# Reading a minibinder interface, swap by swap

Our target was a STY1053 family phage-associated protein from Erwiniaceae, and the sequence we used may represent just one domain of it.

Here is the target: MSRFTAKRLPIKTASDPILQAPVGALPEPDMAKKTQVEILVHTPFTFTDAKGEKVKFDAGRHNVDKDVSEHWFVVAHSNQTGGTSTSGSDEELQAQIDSLKTELDEKAKTIADLNEQIEAKDKANSILSEQLEAAQKAVKEK

The site brought together a short strand, a helical stretch rich in aromatic side chains, and the loops beside them. Facing it was a minibinder of 63 residues, folded into three helices.

Here is the starting binder: SMDMMRRIARRLLKRLRRKEMRMARERGFNEEDYRNMDELMISMESYIEKGDFISFELIYRKF

In silico complex, binder last:
């Protein structure tokens, strides 16, 4: 009986996937060494970089390399925010919001006090103007 | 007066150009920095002609 059955084969060559990831961790990816810094552009400008390429910066916030943020031409058109691009936690942001609200309240009270002083000075000036007019009229005598 | 403010701003711009030339010597500006210098002077002249002294001052105060 020379029938060899089937062979269809052993298609199952590998029940085991060869692409099992090794249990060991891959090396951590190297983060780029370039530090990103946020700048606030107050006046739009077109910057010529070290390669001679032009980069347009519209007004607003931009994240740029530290070298770019320190360039004299970029500094002339921007304000430093002083932050890195790393965001803080929600709790830190909430604390900053609360601190700013307190500062805003203090400044609002100062503005209200100054407005009261301005109103008092305006009233005094009006009284002095009336007194001056009356004195001038008395001098004319009629 | 717009004319008086333009005269003052042009005097300030002349001082700024002298500062930039000094900065260029001290830091050794490359060709791209000289192009940025020229761009700055053109922009500042344009702000003076338009009467946009806010933009002029925002830039000038950085020097």
């Amino acid at each position: 009986m020379s029938r060899f059955t089937a062979k269809r084969l052993p298609i199952k060559t590998a029940s085991d996937p060869i692409l099992q990831a090794p249990v060991g961790a891959l090396p951590e990816p190297d983060m780029a060494k370039k530090t990103q810094v946020e700048i606030l552009v107050h006046t739009p400008f077109t910057f010529t970089d070290a390669k001679g390429e032009k980069v347009k910066f519209d007004a607003g916030r931009h994240n740029v390399d530290k070298d770019v943020s320190e360039h004299w031409f970029v500094v002339a058109h921007s304000n430093q925010t002083g932050g890195t691009s790393t965001s803080g936690s929600d709790e830190e942001l909430q604390a900053q919001i609360d601190s700013l609200k307190t500062e805003l309240d203090e400044k609002a009270k100062t503005i209200a006090d100054l407005n009261e002083q301005i109103e008092a000075k305006d009233k005094a000036n009006s009284i002095l103007s009336e007194q001056l007019e009356a004195a001038q009229k008395a001098v004319k005598e009629k | 007066s717009m004319d008086m403010m333009r005269r003052i701003a042009r005097r300030l711009l002349k001082r700024l150009r002298r500062k930039e030339m000094r900065m260029a010597r001290e830091r050794g500006f490359n060709e791209e920095d000289y192009r940025n210098m020229d761009e700055l002077m053109i922009s500042m002249e344009s702000y003076i002609e338009k009467g946009d002294f806010i933009s002029f001052e925002l830039i000038y105060r950085k020097f």

Every structure and outcome you will meet here came from computation, and nothing was measured in a laboratory.

On the target, the strand ran from Thr46 to Asp49, with His42 and Thr43 in the loop before it and Ala50 just after. His71 led into the helical stretch, which carried Trp72, Phe73, Ala76 and His77 and gave way to a loop at Ser78 and Asn79.

Each step made one or more swaps in the baseline, meaning the best design up to that point. The starting binder was our first baseline.

## Around the target's aromatic helix

Step 1 was Phe63Tyr, at the very end of the binder, where the phenylalanine rested against the target's Trp72 and Ala76. With this swap introduced, predicted affinity fell sharply. The variant could not be placed reliably on the target, so there were no new contacts to inspect. Tyrosine adds only a hydroxyl, which may have been too polar or too bulky for that spot.

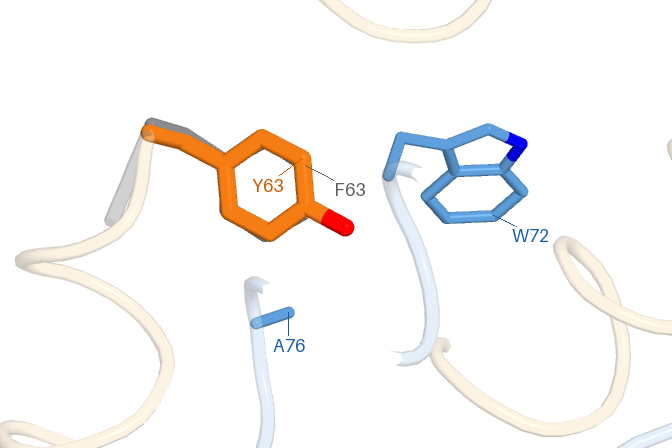
Phe63Tyr is shown with the old side chain in gray, the new one in orange, and the target's Trp72 and Ala76 in blue. The close-ups each come from a single predicted structure, whose polar contacts are dashed; the text goes by what most predictions agree on, which may be fewer bonds.

Step 2, Asp33Thr, took us to the binder's second helix, where the aspartate made hydrogen bonds to the target's His71 and Trp72. For this variant, the computed strength of binding shrank greatly, and no dependable complex emerged. Threonine is uncharged and has less reach, so it probably could not stand in for the carboxylate.

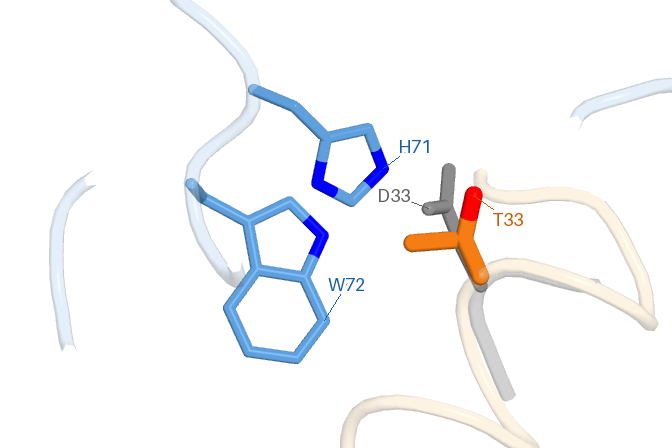
Asp33Thr is shown beside the target's His71 and Trp72.

Step 3 combined Arg35Lys/Glu39Gln/Leu40Ile along the same helix. Arg35 only grazed the target's Thr48, while Glu39 and Leu40 lay against its Phe73. The model expected binding to fall steeply, and it left the binder's position uncertain. These swaps look mild, yet one removed a charge and another moved a branch next to the helix backbone. Either could have disturbed the cover over Phe73.

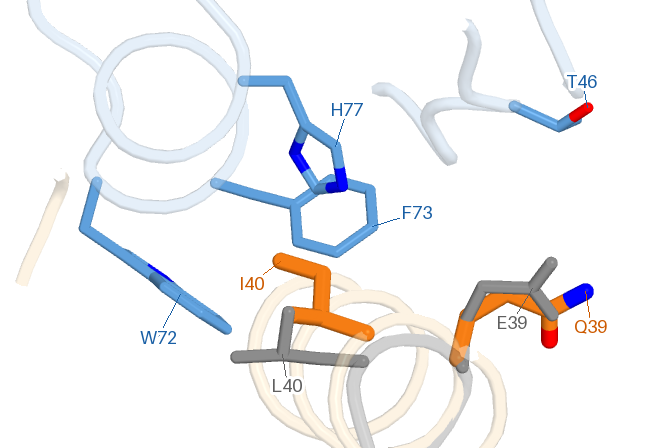
Leu40Ile and Glu39Gln appear with the target's Thr46, Trp72, Phe73 and His77.

Step 4 was Asn36Phe. This binder asparagine sat between the target's strand and helix, touching Phe47, Thr48, Trp72 and Phe73 and hydrogen bonding to the backbone of Thr48. In the prediction, the swap seemed to hurt binding badly, and no trustworthy arrangement was found. Aromatic neighbours might seem to invite another ring, but there was probably too little room for one.

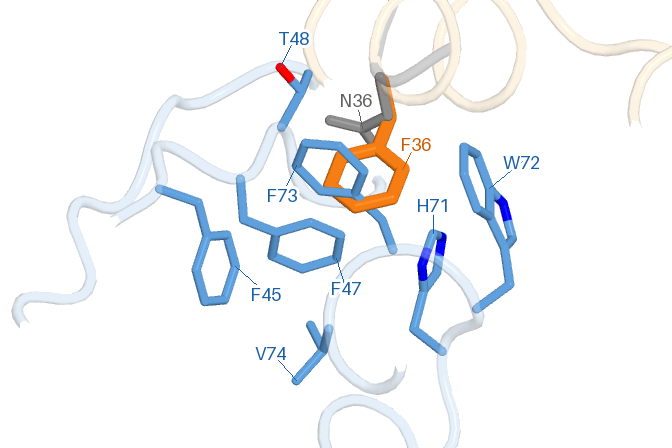
Asn36Phe is shown among target residues including Phe47, Thr48, Trp72 and Phe73.

## The binder's third helix and tail

Step 5 brought Glu39Leu/Ile59Tyr/Phe63Leu. On the target, Glu39 had met Phe73, Ile59 had met Thr43 and His77, and Phe63 had met Trp72 and Ala76. Think of this set as a large downgrade to predicted binding. Without a credible complex, I can only suggest that tyrosine crowded position 59, or that leucine lacked the broad face of the ring at 63.

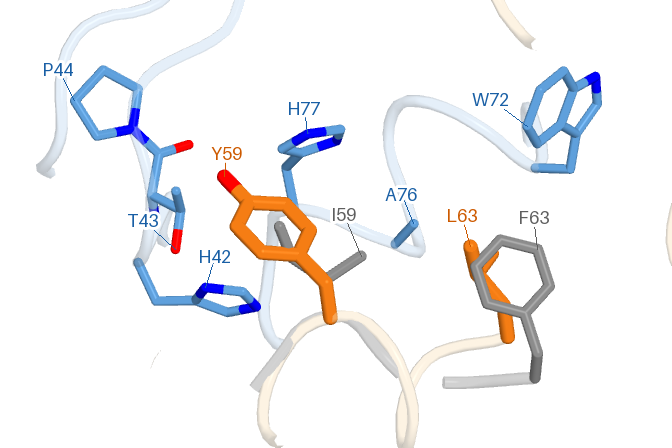
Ile59Tyr and Phe63Leu appear with target residues including Thr43, Trp72, Ala76 and His77.

Step 6 was Asp33Glu/Lys62Gly/Phe63Glu. Asp33 and Phe63 both engaged the target's Trp72. Lys62, in the third helix, leaned on the target's Ala76 and hydrogen bonded to its Asn79 and the backbone of its Ser78. Computed affinity showed a steep decline from the baseline, with no settled placement. Glycine removed the lysine side chain, and the glutamates lengthened one contact residue and put charge in place of a ring. Any of these could have contributed.

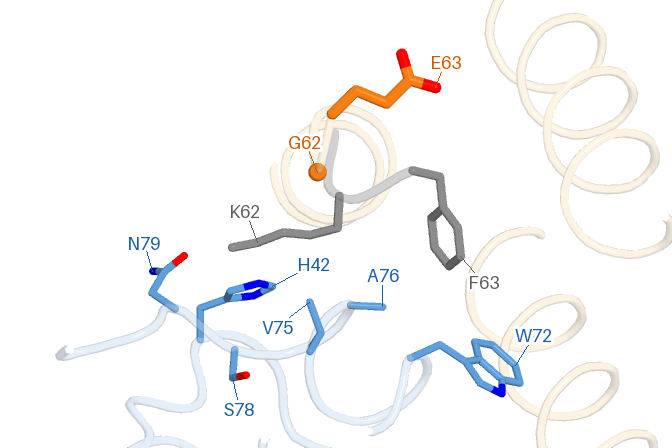
Lys62Gly and Phe63Glu appear with target residues including Trp72, Ala76, Ser78 and Asn79.

## The neighbours of the target's Trp72

Step 7, Met37Asn, changed a second-helix methionine that lay against the target's Trp72. With asparagine introduced, modelled affinity dropped a long way, and the binder found no convincing seat. A short amide was probably a poor substitute for a flexible, greasy chain, and asparagine also tends to weaken helices.

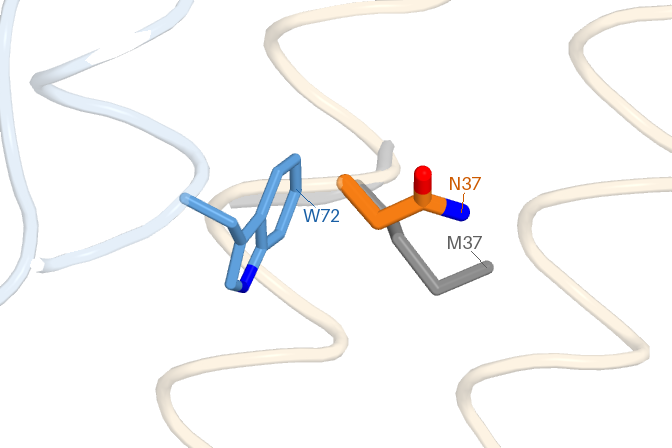
Met37Asn is shown next to the target's Trp72.

Step 8 was Asn36Ile, again replacing the residue that bonded to the target's Thr48 backbone amid Phe47, Trp72 and Phe73. The predicted strength of binding shrank drastically, leaving no reliable contacts to read. Isoleucine branches right beside the backbone, and that shape may have fitted too poorly to repay the lost hydrogen bond.

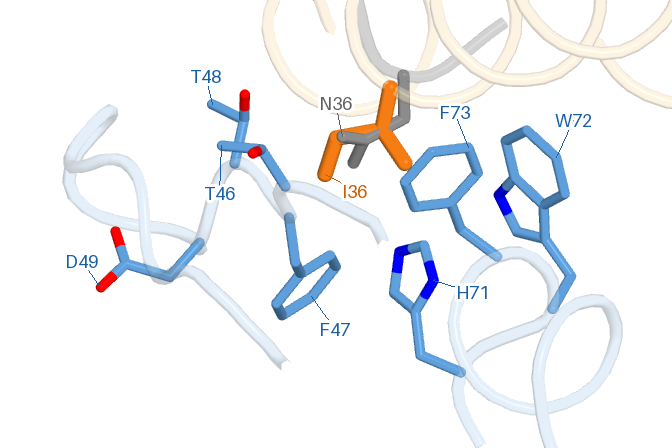
Asn36Ile is shown among target residues including Phe47, Thr48, Trp72 and Phe73.

Step 9, Asp33Tyr, put a ring in place of the hydrogen bond partner of the target's His71 and Trp72. The model expected binding to fall. Tyr33 rested on Trp72, but the aspartate's bonds were gone. The binder's Met23 and Phe29 also left Trp72, and its Asn36 left the target's Phe47. In exchange, binder Glu32 reached the target's Asp49 and bonded to His71, while binder Ile59 reached Ala76. The ring apparently shifted the interface at a cost those gains did not cover.

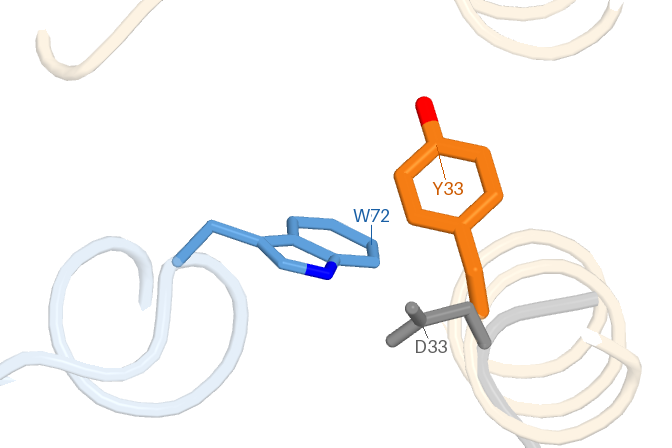
Asp33Tyr is shown with the target's Trp72.

Step 10 was Phe63Asp, at the terminal ring that touched the target's Trp72 and Ala76. This seemed to hurt predicted binding severely, and the complex was left unresolved. As with tyrosine, added polarity may have been unwelcome on this nonpolar patch, and here the ring was lost as well.

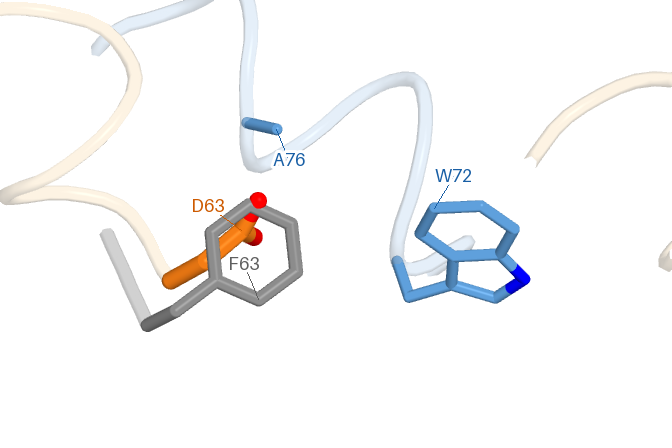
Phe63Asp is shown beside the target's Trp72 and Ala76.

Step 11 combined Glu32Arg/Asp33Phe/Phe63Met. Glu32 had lain against the target's Thr48 and Ala50, Asp33 had bonded to His71 and Trp72, and Phe63 had covered Trp72 and Ala76. Count this as a major downgrade to modelled binding, with no dependable geometry behind it. Positions 33 and 63 had each been sensitive to single swaps, which made them plausible causes, though the charge reversal at 32 could also have mattered.

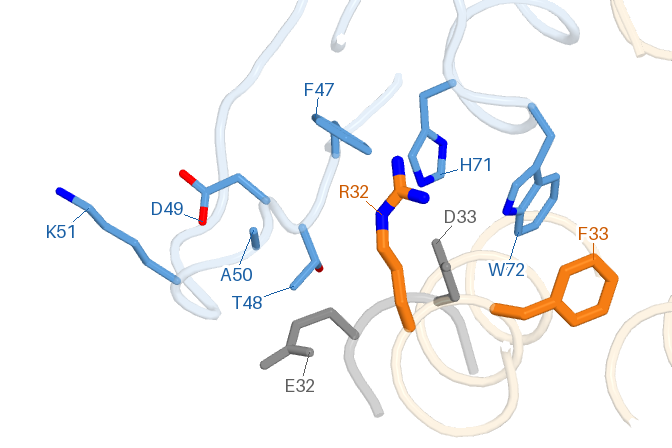
Glu32Arg and Asp33Phe appear with target residues including Thr48, Ala50, His71 and Trp72.

## Between the target's strand and helix

Step 12, still on the starting binder, was Asn36Leu. Recall that the asparagine touched the target's Phe47, Thr48, Trp72 and Phe73 and bonded to the strand's backbone. Predicted affinity showed an improvement over the baseline, and this variant took its place.

Leu36 kept the aromatic neighbours but gave up Thr48 and the hydrogen bond. Elsewhere, binder Glu32 eased away from the target's Thr48 and Ala50, and binder Glu39 left Phe73. Lost contacts hardly explain a gain. My inference is that leucine, which branches at the same point as asparagine, offered a nonpolar surface in a shape that fitted where isoleucine and phenylalanine had not.

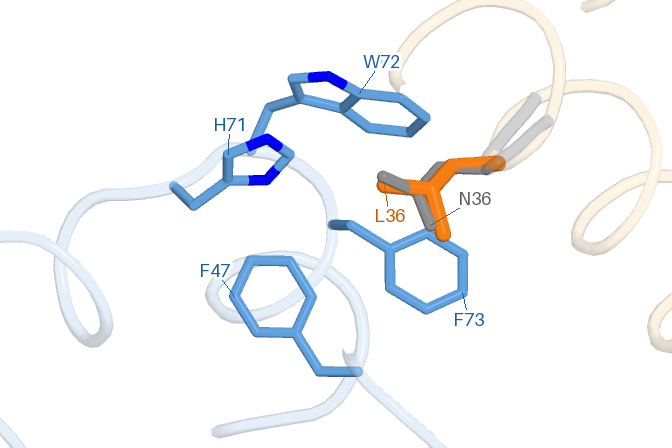
Asn36Leu is shown with the target's Phe47, His71, Trp72 and Phe73.

Step 13 added Phe29Ile/Glu32Thr/Ile59His to that baseline. Phe29, in the loop after the first helix, touched the target's Trp72. Glu32 now only brushed Thr48, and Ile59 sat against Thr43 and His77. With these swaps introduced, computed affinity fell heavily, and the binder could not be positioned with confidence. Losing the ring at 29 or making 59 more polar might have been responsible, but neither was tested alone.

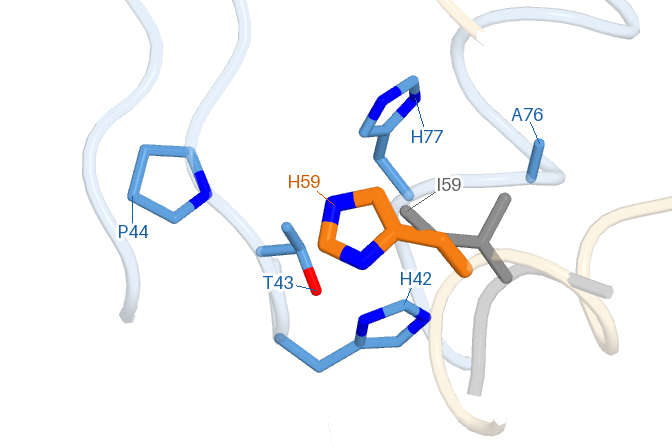
Ile59His is shown among the target's His42, Thr43, Pro44, Ala76 and His77.

Step 14 was Glu20Leu/Glu32Gly/Leu36Asn. Glu20, in the first helix, had no consistent contact with the target. Glu32 skimmed its Thr48, and Leu36 nestled among its Phe47, Trp72 and Phe73. For this variant, the predicted strength of binding grew, and it became the baseline.

Leu20 now reached the target's Trp72, Gly32 lay lightly by Thr48 and Asp49, and the restored Asn36 recovered Thr48 and its backbone hydrogen bond. The binder's Asn30 met the target's Ala50 and its Glu39 returned to Phe73, while its Met37 left Trp72. A new nonpolar partner for the tryptophan may have helped, as may removing an acid near the target's Asp49. Because the swaps came together, this did not show that asparagine was preferable to leucine at 36.

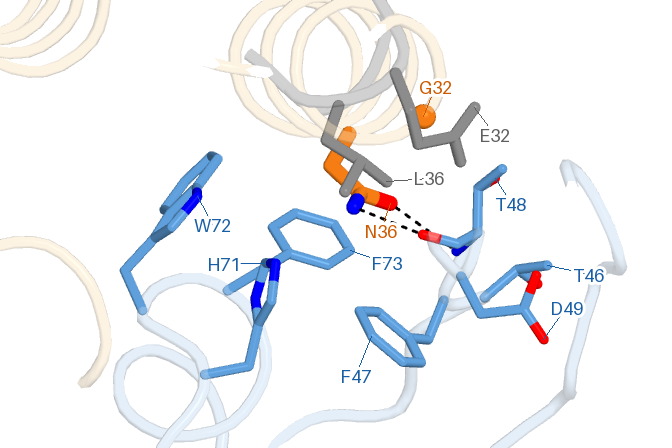
Leu36Asn and Glu32Gly appear with target residues including Phe47, Thr48, Asp49, Trp72 and Phe73.

Step 15, Asn36Met, replaced that restored asparagine, with its aromatic neighbours and its bond to the target's Thr48. The model expected binding to fall. Met36 touched the target's Phe47, His71, Trp72 and Phe73 but made no bond to the strand. Binder Met37 regained Trp72, while binder Asn30 and Glu39 lost Ala50 and Phe73, respectively. Leucine had done without the same bond in an earlier background, so methionine's longer, unbranched shape was perhaps part of the problem.

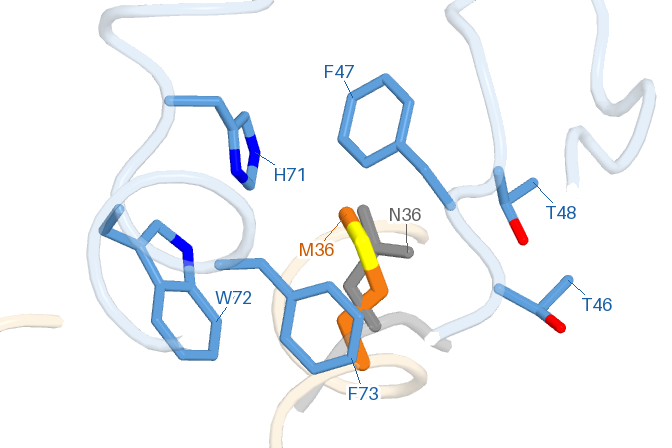
Asn36Met is shown among target residues including Phe47, Thr48, His71, Trp72 and Phe73.

## The flanks of the aromatic patch

Step 16 combined Glu39Gln/Leu40Ser/Ile59Leu. Glu39 and Leu40 both lay on the target's Phe73, and Ile59 on its Thr43 and His77. Modelled affinity declined far below the baseline, and no reliable binding arrangement appeared. A small, polar serine may have left Phe73 exposed. Step 3 had also altered positions 39 and 40, but both steps included Glu39Gln, so we could not single out the leucine.

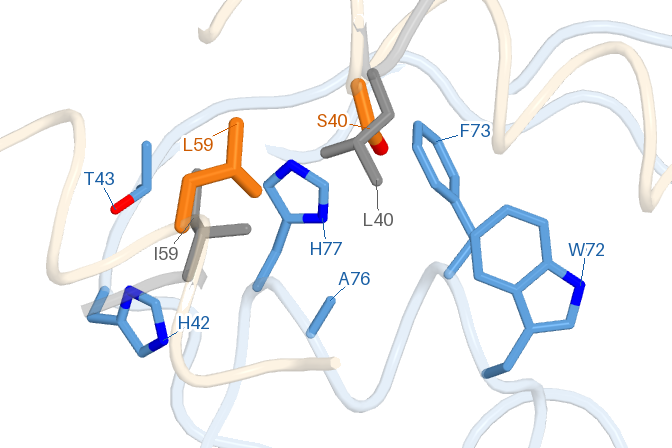
Ile59Leu and Leu40Ser appear with target residues including Thr43, Phe73 and His77.

Step 17 was Leu20Trp/Asn30Ile/Asp33Trp. Leu20 had touched the target's Trp72, the loop residue Asn30 had touched Ala50, and Asp33 had bonded to His71 and Trp72. The set seemed to do great harm to predicted binding, and its contacts were too uncertain to interpret. The bulky tryptophans may have crowded the target's own, and removing Asp33 had accompanied a loss every time it was tried.

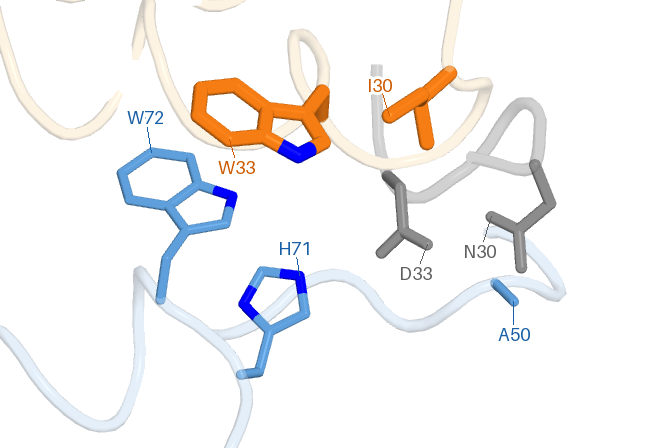
Asp33Trp and Asn30Ile appear with the target's Ala50, His71 and Trp72.

## The interface as a whole

The best design was the one from step 14, and its predicted binding was far better than that of the start. Since position 36 had returned to asparagine, the net change was just Glu20Leu/Glu32Gly, a pair whose separate effects were never tested.

Here is its sequence: SMDMMRRIARRLLKRLRRKLMRMARERGFNEGDYRNMDELMISMESYIEKGDFISFELIYRKF

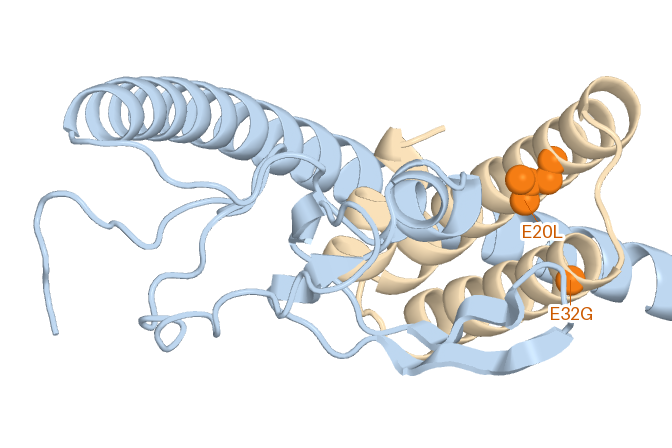
The whole final complex is shown with the target in pale blue, the binder in pale orange, and the side chains that differ from the start as orange spheres.

So what did this target want from a binder? The predictions favored nonpolar side chains around its Trp72, supplied by the binder's Leu20, Met23, Phe29 and Phe63, together with an aspartate at 33 to hydrogen bond to the target's His71 and Trp72. At binder position 36, they favored the shape shared by asparagine and leucine, either bonding to the target's strand or resting among its rings. Position 32 needed no side chain in the best design.

Farther along, the favored binder covered the target's Phe73 with Glu39 and Leu40. It set the largely nonpolar Tyr47, Leu58 and Ile59 against the target's His42, Thr43 and His77, and used the long, polar Lys62 to reach Ser78 and Asn79. These preferences were less certain, because those positions were changed only in groups or not at all.

The predictions argued against replacing the binder's Asp33, making Phe63 more polar even by a hydroxyl, shortening Met37 to asparagine, or putting phenylalanine, isoleucine or methionine at 36. Around this aromatic patch, they favored added nonpolar surface only where its shape appeared to fit and the aspartate's hydrogen bonds stayed in place.